Biochemist: The target is a HEPN domain-containing protein: MPDHAAEGARWFRQAERDLEDASFNKQGQRYNVACFLSQQAAEKAIKAFLYRRGAEDVWGISLIDLCEDAKLFEMFFDTIKAEARQLDKYYDITRYPTFLPGGIPAEAFDDVDAERAIELAGIVIEFVGPRVA

The starting nanobody, numbered sequentially along its chain, is: QVQLQESGGGLVQAGGSLRLSCAASGSLSSLGVVGWYRQAPGKEREQVAGILNDGITAYADSVKGRFTISRDNDTVYLQMNSLKPEDTAVYYCAAGTDPTRLGEEDYKYWGQGTQVTVSS

Structure prediction before any mutation:
Amino acid sequence: MPDHAAEGARWFRQAERDLEDASFNKQGQRYNVACFLSQQAAEKAIKAFLYRRGAEDVWGISLIDLCEDAKLFEMFFDTIKAEARQLDKYYDITRYPTFLPGGIPAEAFDDVDAERAIELAGIVIEFVGPRVA
Amino acid sequence: QVQLQESGGGLVQAGGSLRLSCAASGSLSSLGVVGWYRQAPGKEREQVAGILNDGITAYADSVKGRFTISRDNDTVYLQMNSLKPEDTAVYYCAAGTDPTRLGEEDYKYWGQGTQVTVSS
Repeated sequence: MPDHAAEGARWFRQAERDLEDASFNKQGQRYNVACFLSQQAAEKAIKAFLYRRGAEDVWGISLIDLCEDAKLFEMFFDTIKAEARQLDKYYDITRYPTFLPGGIPAEAFDDVDAERAIELAGIVIEFVGPRVA
Repeated sequence: QVQLQESGGGLVQAGGSLRLSCAASGSLSSLGVVGWYRQAPGKEREQVAGILNDGITAYADSVKGRFTISRDNDTVYLQMNSLKPEDTAVYYCAAGTDPTRLGEEDYKYWGQGTQVTVSS
């Protein structure tokens, strides 16, 4: 049976690594990947909080829904929902041509998109970090 | 050490209003967060509202639009409007020193509670 603090810390470390990887991919001009990994970093950060609080088998469809779940433990998660909402779109449109009117995701994003996504994920990680420690 | 004292509870008819106060024996400026919890008979204690030292507020969904938390100097208030029988509970003021640690276990200081009873 895993220690809740250890499981939370484990997920949070991966969230931090995903954000580092987002920055790496932005530097390499892989902007769709940077946006996707920013969404993943935020997703894993919020899941880290839920695991820290004793949740098991957390299934997240969206960052907004994960924030609603987190609010059951700590209502101040409501304060990062705007950031979460902006990141939610990067789950699909960064990876699948189906969600674009034409072209491919690899060519549909620029450095401004990636920079903003990384900034938003950073805000979520900064909020969560003390709460999983 | 901070001591918290609630006041303003009582009996009120449904649809009515009450204003709770939470006074701190020390300076509220040393507290990162102040919040209100409530516990109805036979139920788990639940967080109702909170206010950070920078003024950011949050509310439980069950009270949004009806309850307002505010603070002035050394007192935190909970204005409760449009009260329902389901709001009947003992209301506790709670405080913590770190505005980034906001779980129930992080609220180190607790008042003794004030009873709010809403009759139908």

Structural biologist: All structures and binding effects discussed here are inferred by computation, not observed in experiments.

Biochemist: What does mutating the nanobody's leucine 52 to arginine do in CDR2?

Structural biologist: It is predicted to impair binding. Leu52 rests against the target's Phe76, whereas the mutant cannot be placed reliably. A charged side chain probably suits that aromatic surface poorly. The starting design remains our reference, the best so far.

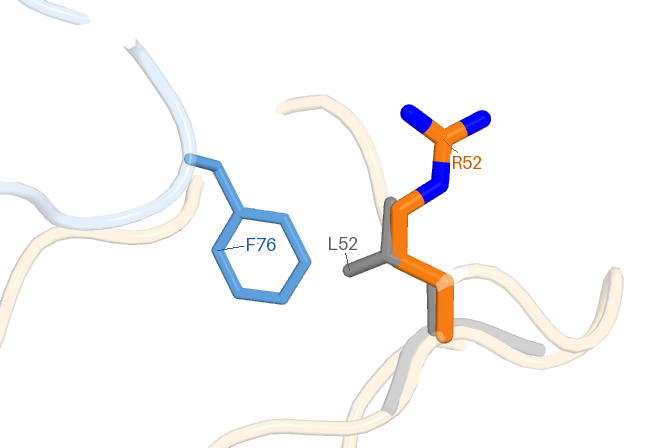
Leucine 52 to arginine near Phe76, with the old side chain gray, the new one orange and target residues blue. Only one of the repeated predictions is pictured each time, with dashes for its possible hydrogen bonds; the description keeps to bonds found in a majority of the models.

Biochemist: How about isoleucine 56 to phenylalanine with tyrosine 59 to phenylalanine, both in CDR2?

Structural biologist: The pair underperforms in silico. In the reference, Ile56 lies against the target's Phe76 and Tyr59 grazes its Met75. The mutant's pose is uncertain, so contacts don't explain the decline.

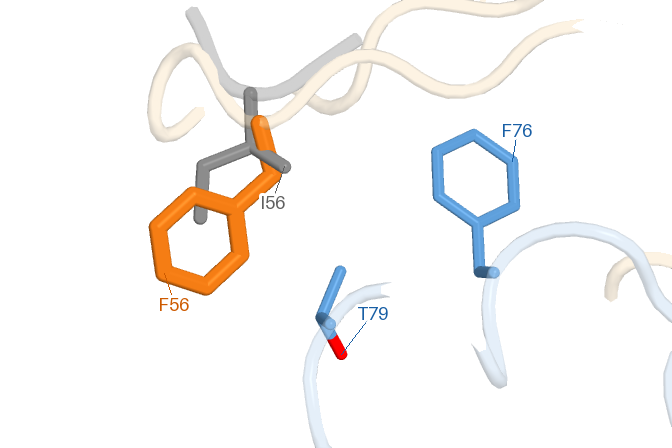
Isoleucine 56 to phenylalanine, with the target's Phe76 and Thr79.

Biochemist: And tyrosine 59 to proline, plus arginine 101 to lysine and tyrosine 107 to arginine in CDR3?

Structural biologist: Together they are predicted to impair binding. The original residues only brush the target's Met75, Ala133 and Phe76, respectively, and no dependable pose emerges. Proline could disturb the nanobody's backbone, but no mutation is isolated.

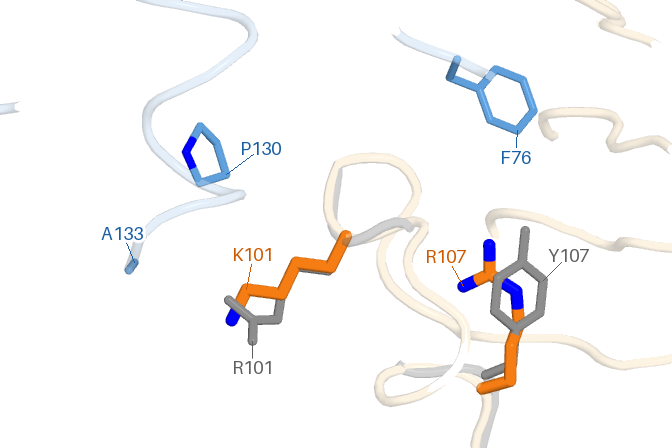
Arginine 101 to lysine and tyrosine 107 to arginine, overlaid on the earlier pose, with the target's Phe76, Pro130 and Ala133.

Biochemist: What about threonine 100 to tyrosine, in CDR3?

Structural biologist: That is predicted to improve binding, and becomes the reference. Thr100 contacts the target's Pro130, while tyrosine reaches Arg131 as well. Its broad ring plausibly covers more of this helix end.

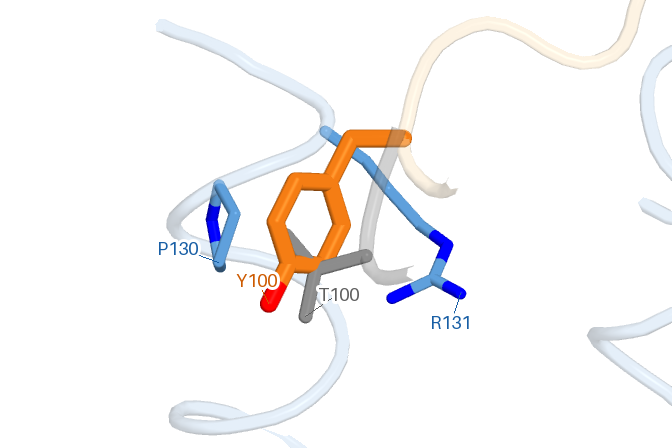
Threonine 100 to tyrosine, with the target's Pro130 and Arg131.

Biochemist: Suppose we combine leucine 52 to lysine, tyrosine 59 to asparagine and, in CDR3, proline 99 to aspartate?

Structural biologist: This mutant underperforms in silico. It has no trustworthy pose to compare with the reference, where Leu52 meets the target's Phe76, Tyr59 skims Met75 and Pro99 skims Arg131. Charge at 52 echoes the arginine mutant, although either companion could contribute.

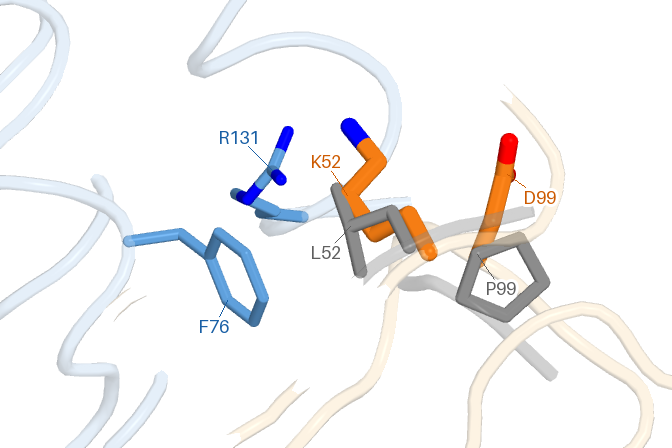
Leucine 52 to lysine and proline 99 to aspartate, with the target's Phe76 and Arg131.

Biochemist: How does isoleucine 56 to arginine fare alongside glycine 96 to alanine in CDR3?

Structural biologist: It outperforms the reference in silico, so both mutations carry forward. Where Ile56 leaned on the target's Phe76, Arg56 lies against Thr79 and Phe127, hydrogen-bonding to Thr79's side chain and backbone. Arginine's reach and polar tip seem suited to this site. Position 96 makes no lasting contact either way, but an indirect contribution remains possible.

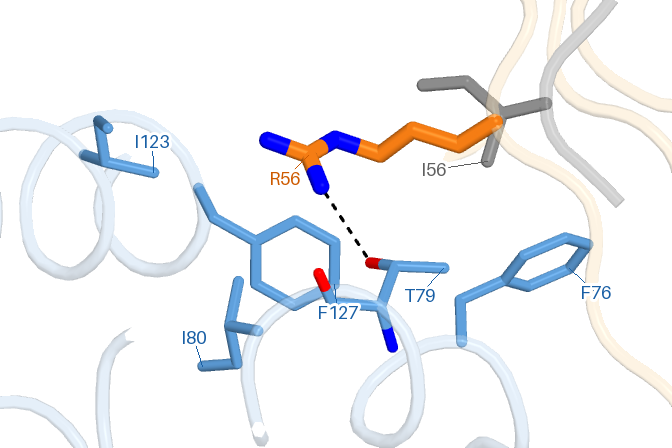
Isoleucine 56 to arginine, with target residues including Phe76, Thr79 and Phe127.

Biochemist: What follows from leucine 28 to isoleucine and valine 33 to tyrosine in CDR1, with threonine 57 to arginine in CDR2?

Structural biologist: Predicted binding improves, making this the reference. Tyr33, like the valine, sits against the target's Phe76, perhaps offering it more surface. Position 57 still just grazes Phe76 and Thr79, and 28 has no stable contact. The nanobody's Arg101 also gains a hydrogen bond to the backbone of the target's Pro130. The credit belongs to the set.

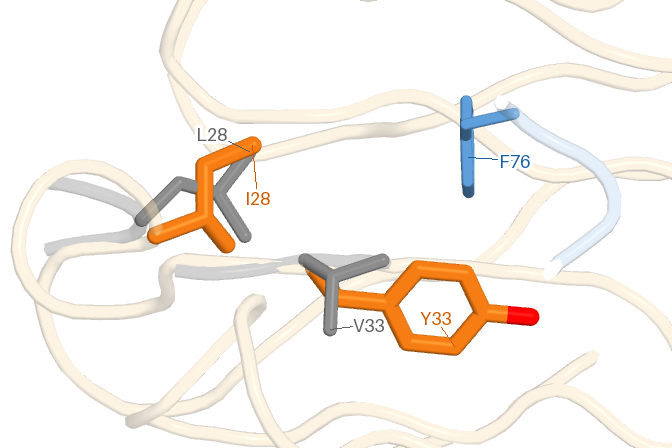
Valine 33 to tyrosine and leucine 28 to isoleucine, with the target's Phe76.

Biochemist: Next, glycine 50 to threonine with arginine 56 to methionine, both in CDR2?

Structural biologist: These are predicted to impair binding severely, and the pose becomes unreliable. Methionine cannot reproduce Arg56's hydrogen bonds to the target's Thr79, while threonine adds bulk where Gly50 skirts its Met75 and Phe76. Either could be responsible.

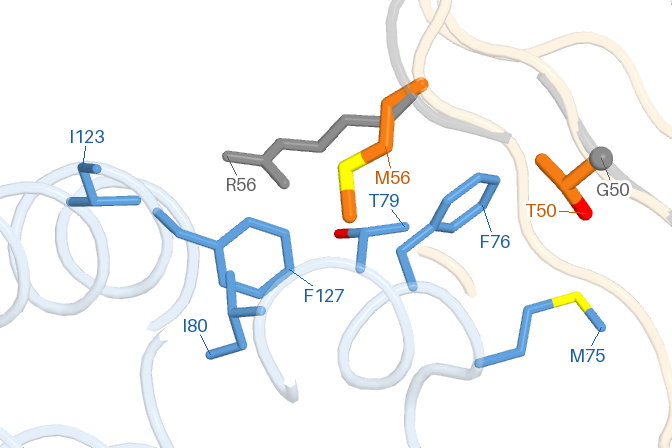
Arginine 56 to methionine and glycine 50 to threonine, overlaid on the earlier pose, with target residues including Met75, Phe76, Thr79 and Phe127.

Biochemist: And lysine 108 to aspartate, in CDR3?

Structural biologist: The mutant outperforms in silico and takes over as the reference. Neither side chain touches the target consistently, so contacts don't explain the gain. The charge reversal might alter loop shape or longer-range electrostatics.

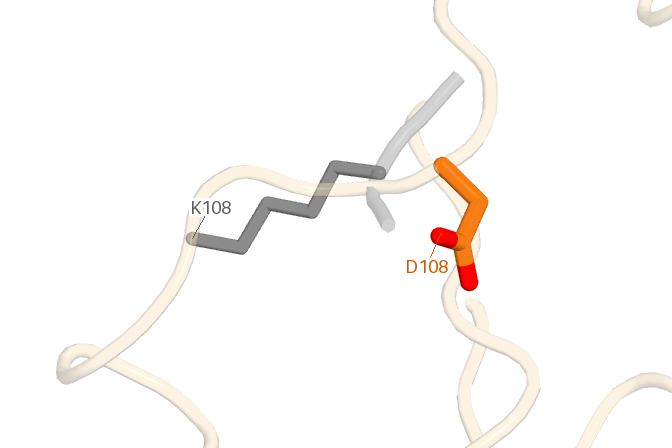
Lysine 108 to aspartate, with no target residue close enough to draw.

Biochemist: What happens with leucine 52 to serine?

Structural biologist: Serine is predicted to impair binding. It still touches the target's Phe76, and the nanobody's Arg56 now does too, but a small polar residue probably covers that ring less well than leucine.

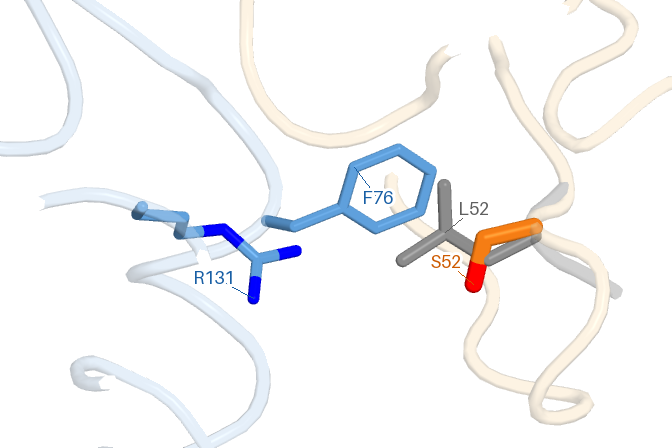
Leucine 52 to serine, with the target's Phe76 and Arg131.

Biochemist: And leucine 52 to isoleucine, with glutamate 104 to glycine in CDR3?

Structural biologist: In silico, that underperforms by a wide margin. Ile52 keeps the contact with the target's Phe76, joined by the nanobody's Arg56. Glycine, however, forfeits Glu104's salt bridge with the target's Arg52 and its contact with Arg53. Losing an acid beside those arginines seems the likelier cause, though isoleucine's different branching may matter.

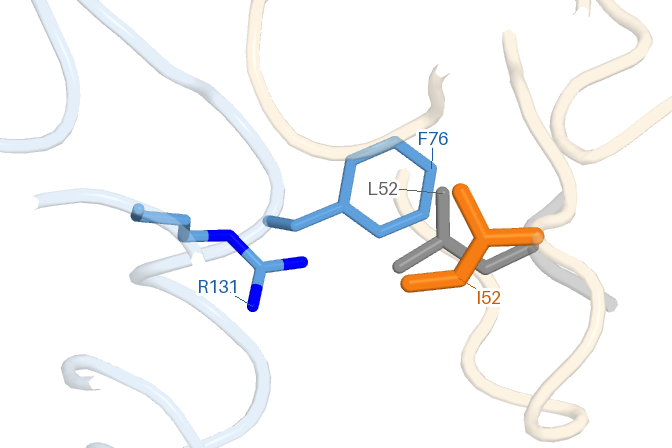
Leucine 52 to isoleucine, with the target's Phe76 and Arg131.

Biochemist: What about glycine 50 to tyrosine alone?

Structural biologist: It is predicted to impair binding sharply. Gly50 lightly touches the target's Met75 and Phe76, and with tyrosine no credible pose remains. There is probably little room here, which also fits the threonine-containing mutant.

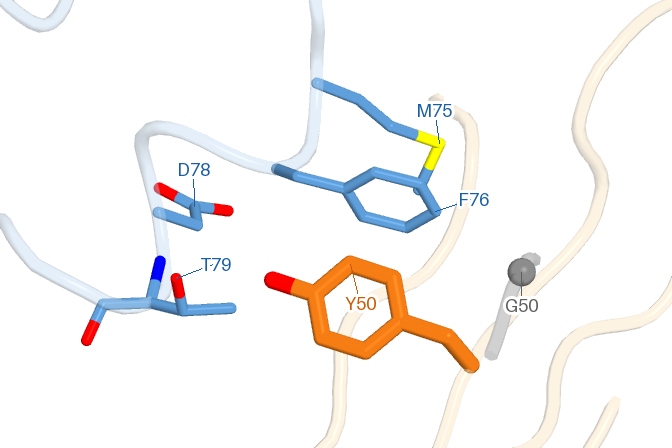
Glycine 50 to tyrosine, with the target's Met75, Phe76, Asp78 and Thr79.

Biochemist: Consider arginine 56 to threonine, arginine 57 to glycine and tyrosine 100 to arginine.

Structural biologist: That combination greatly underperforms in silico, with no reliable placement. Threonine likely lacks Arg56's reach to the target's Thr79 and Phe127, glycine removes a side chain grazing Phe76 and Thr79, and Arg100 would bring positive charge toward the target's Arg131. Their effects can't be separated.

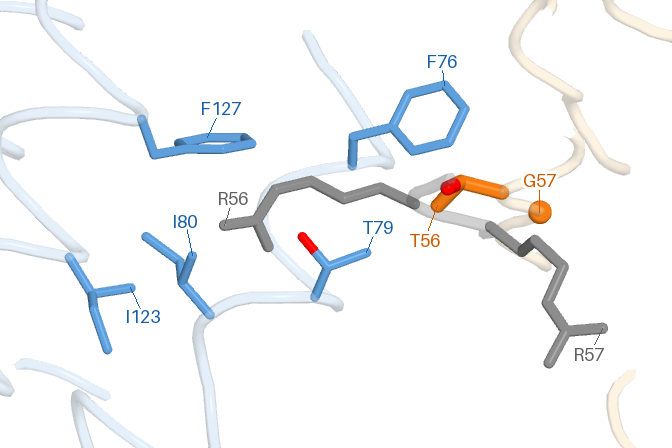
Arginine 56 to threonine and arginine 57 to glycine, with target residues including Phe76, Thr79 and Phe127.

Biochemist: How about alanine 58 to valine in CDR2, with glycine 103 to serine in CDR3?

Structural biologist: Predicted binding is heavily impaired. Val58 retains alanine's contacts with the target's Met75 and Phe76. Ser103 hydrogen-bonds to the target's Arg53 and the backbone of Phe73, residues glycine only brushed, and the nanobody's Arg56 picks up Phe76. But framework Asp61 loses its salt bridge to the target's Lys71, even as nearby like charges separate. Added bulk at either position may shift the fit, outweighing the new bonds.

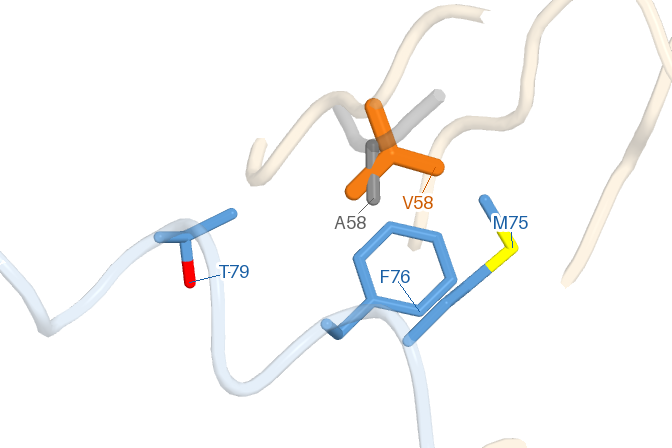
Alanine 58 to valine, with the target's Met75, Phe76 and Thr79.

Biochemist: And tyrosine 59 to serine?

Structural biologist: Predicted binding is essentially unchanged, so the reference stays. Both residues just skim the target's Met75 and Asp78, although the nanobody's Asp61 now approaches the target's similarly charged Glu68. The ring appears dispensable.

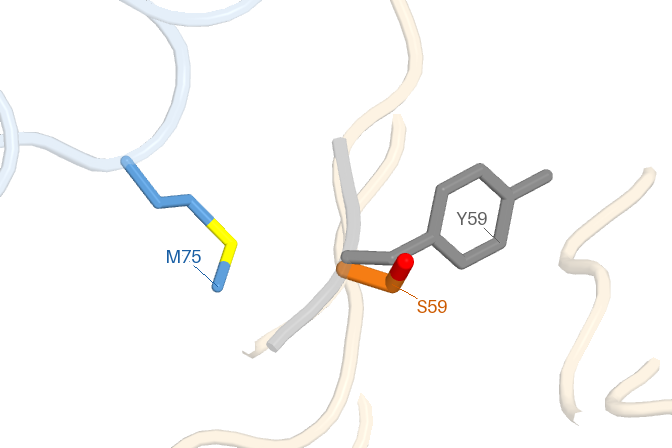
Tyrosine 59 to serine, with the target's Met75.

Biochemist: Which design is best overall?

Structural biologist: The reference that acquired Asp108, also carrying Ile28, Tyr33, Arg56, Arg57, Ala96 and Tyr100. It far outperforms the start in silico, with a confidently modelled interface: QVQLQESGGGLVQAGGSLRLSCAASGSISSLGYVGWYRQAPGKEREQVAGILNDGRRAYADSVKGRFTISRDNDTVYLQMNSLKPEDTAVYYCAAATDPYRLGEEDYDYWGQGTQVTVSS

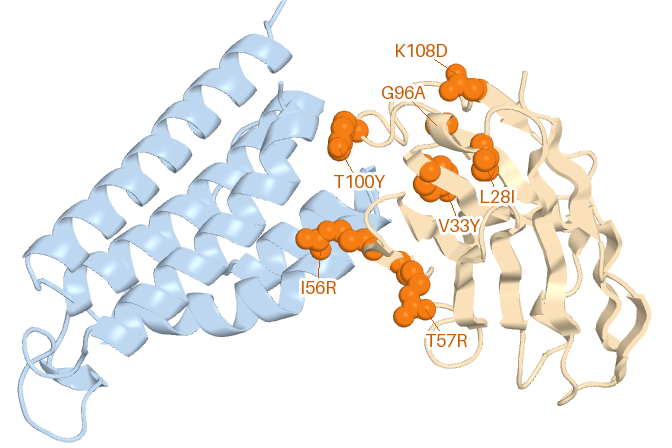
The final complex, with the target pale blue, the nanobody pale orange and side chains differing from the start as orange spheres.

Biochemist: So what does this target want from a binder?

Structural biologist: The predictions favor a largely nonpolar cover for its Met75 and Phe76, supplied by the nanobody's Tyr33, Leu52, Ala58 and Leu102, with Gln47 alongside. Around that, they favor a long hydrogen-bond donor at 56 for the target's Thr79, an aromatic at 100 against Pro130 and Arg131, and Arg101 bonding to the backbone of Pro130 and Ala133.

The modelled salt bridges look worth keeping: the nanobody's Glu104, Asp61 and Lys64 pair with the target's Arg52, Lys71 and Asp78, respectively. Aspartate is preferred over lysine at 108, for unclear reasons. The predictions argue against bulk at 50, positively charged or small polar residues at 52 and, less certainly, removing the acid at 104 or enlarging 58 and 103 together.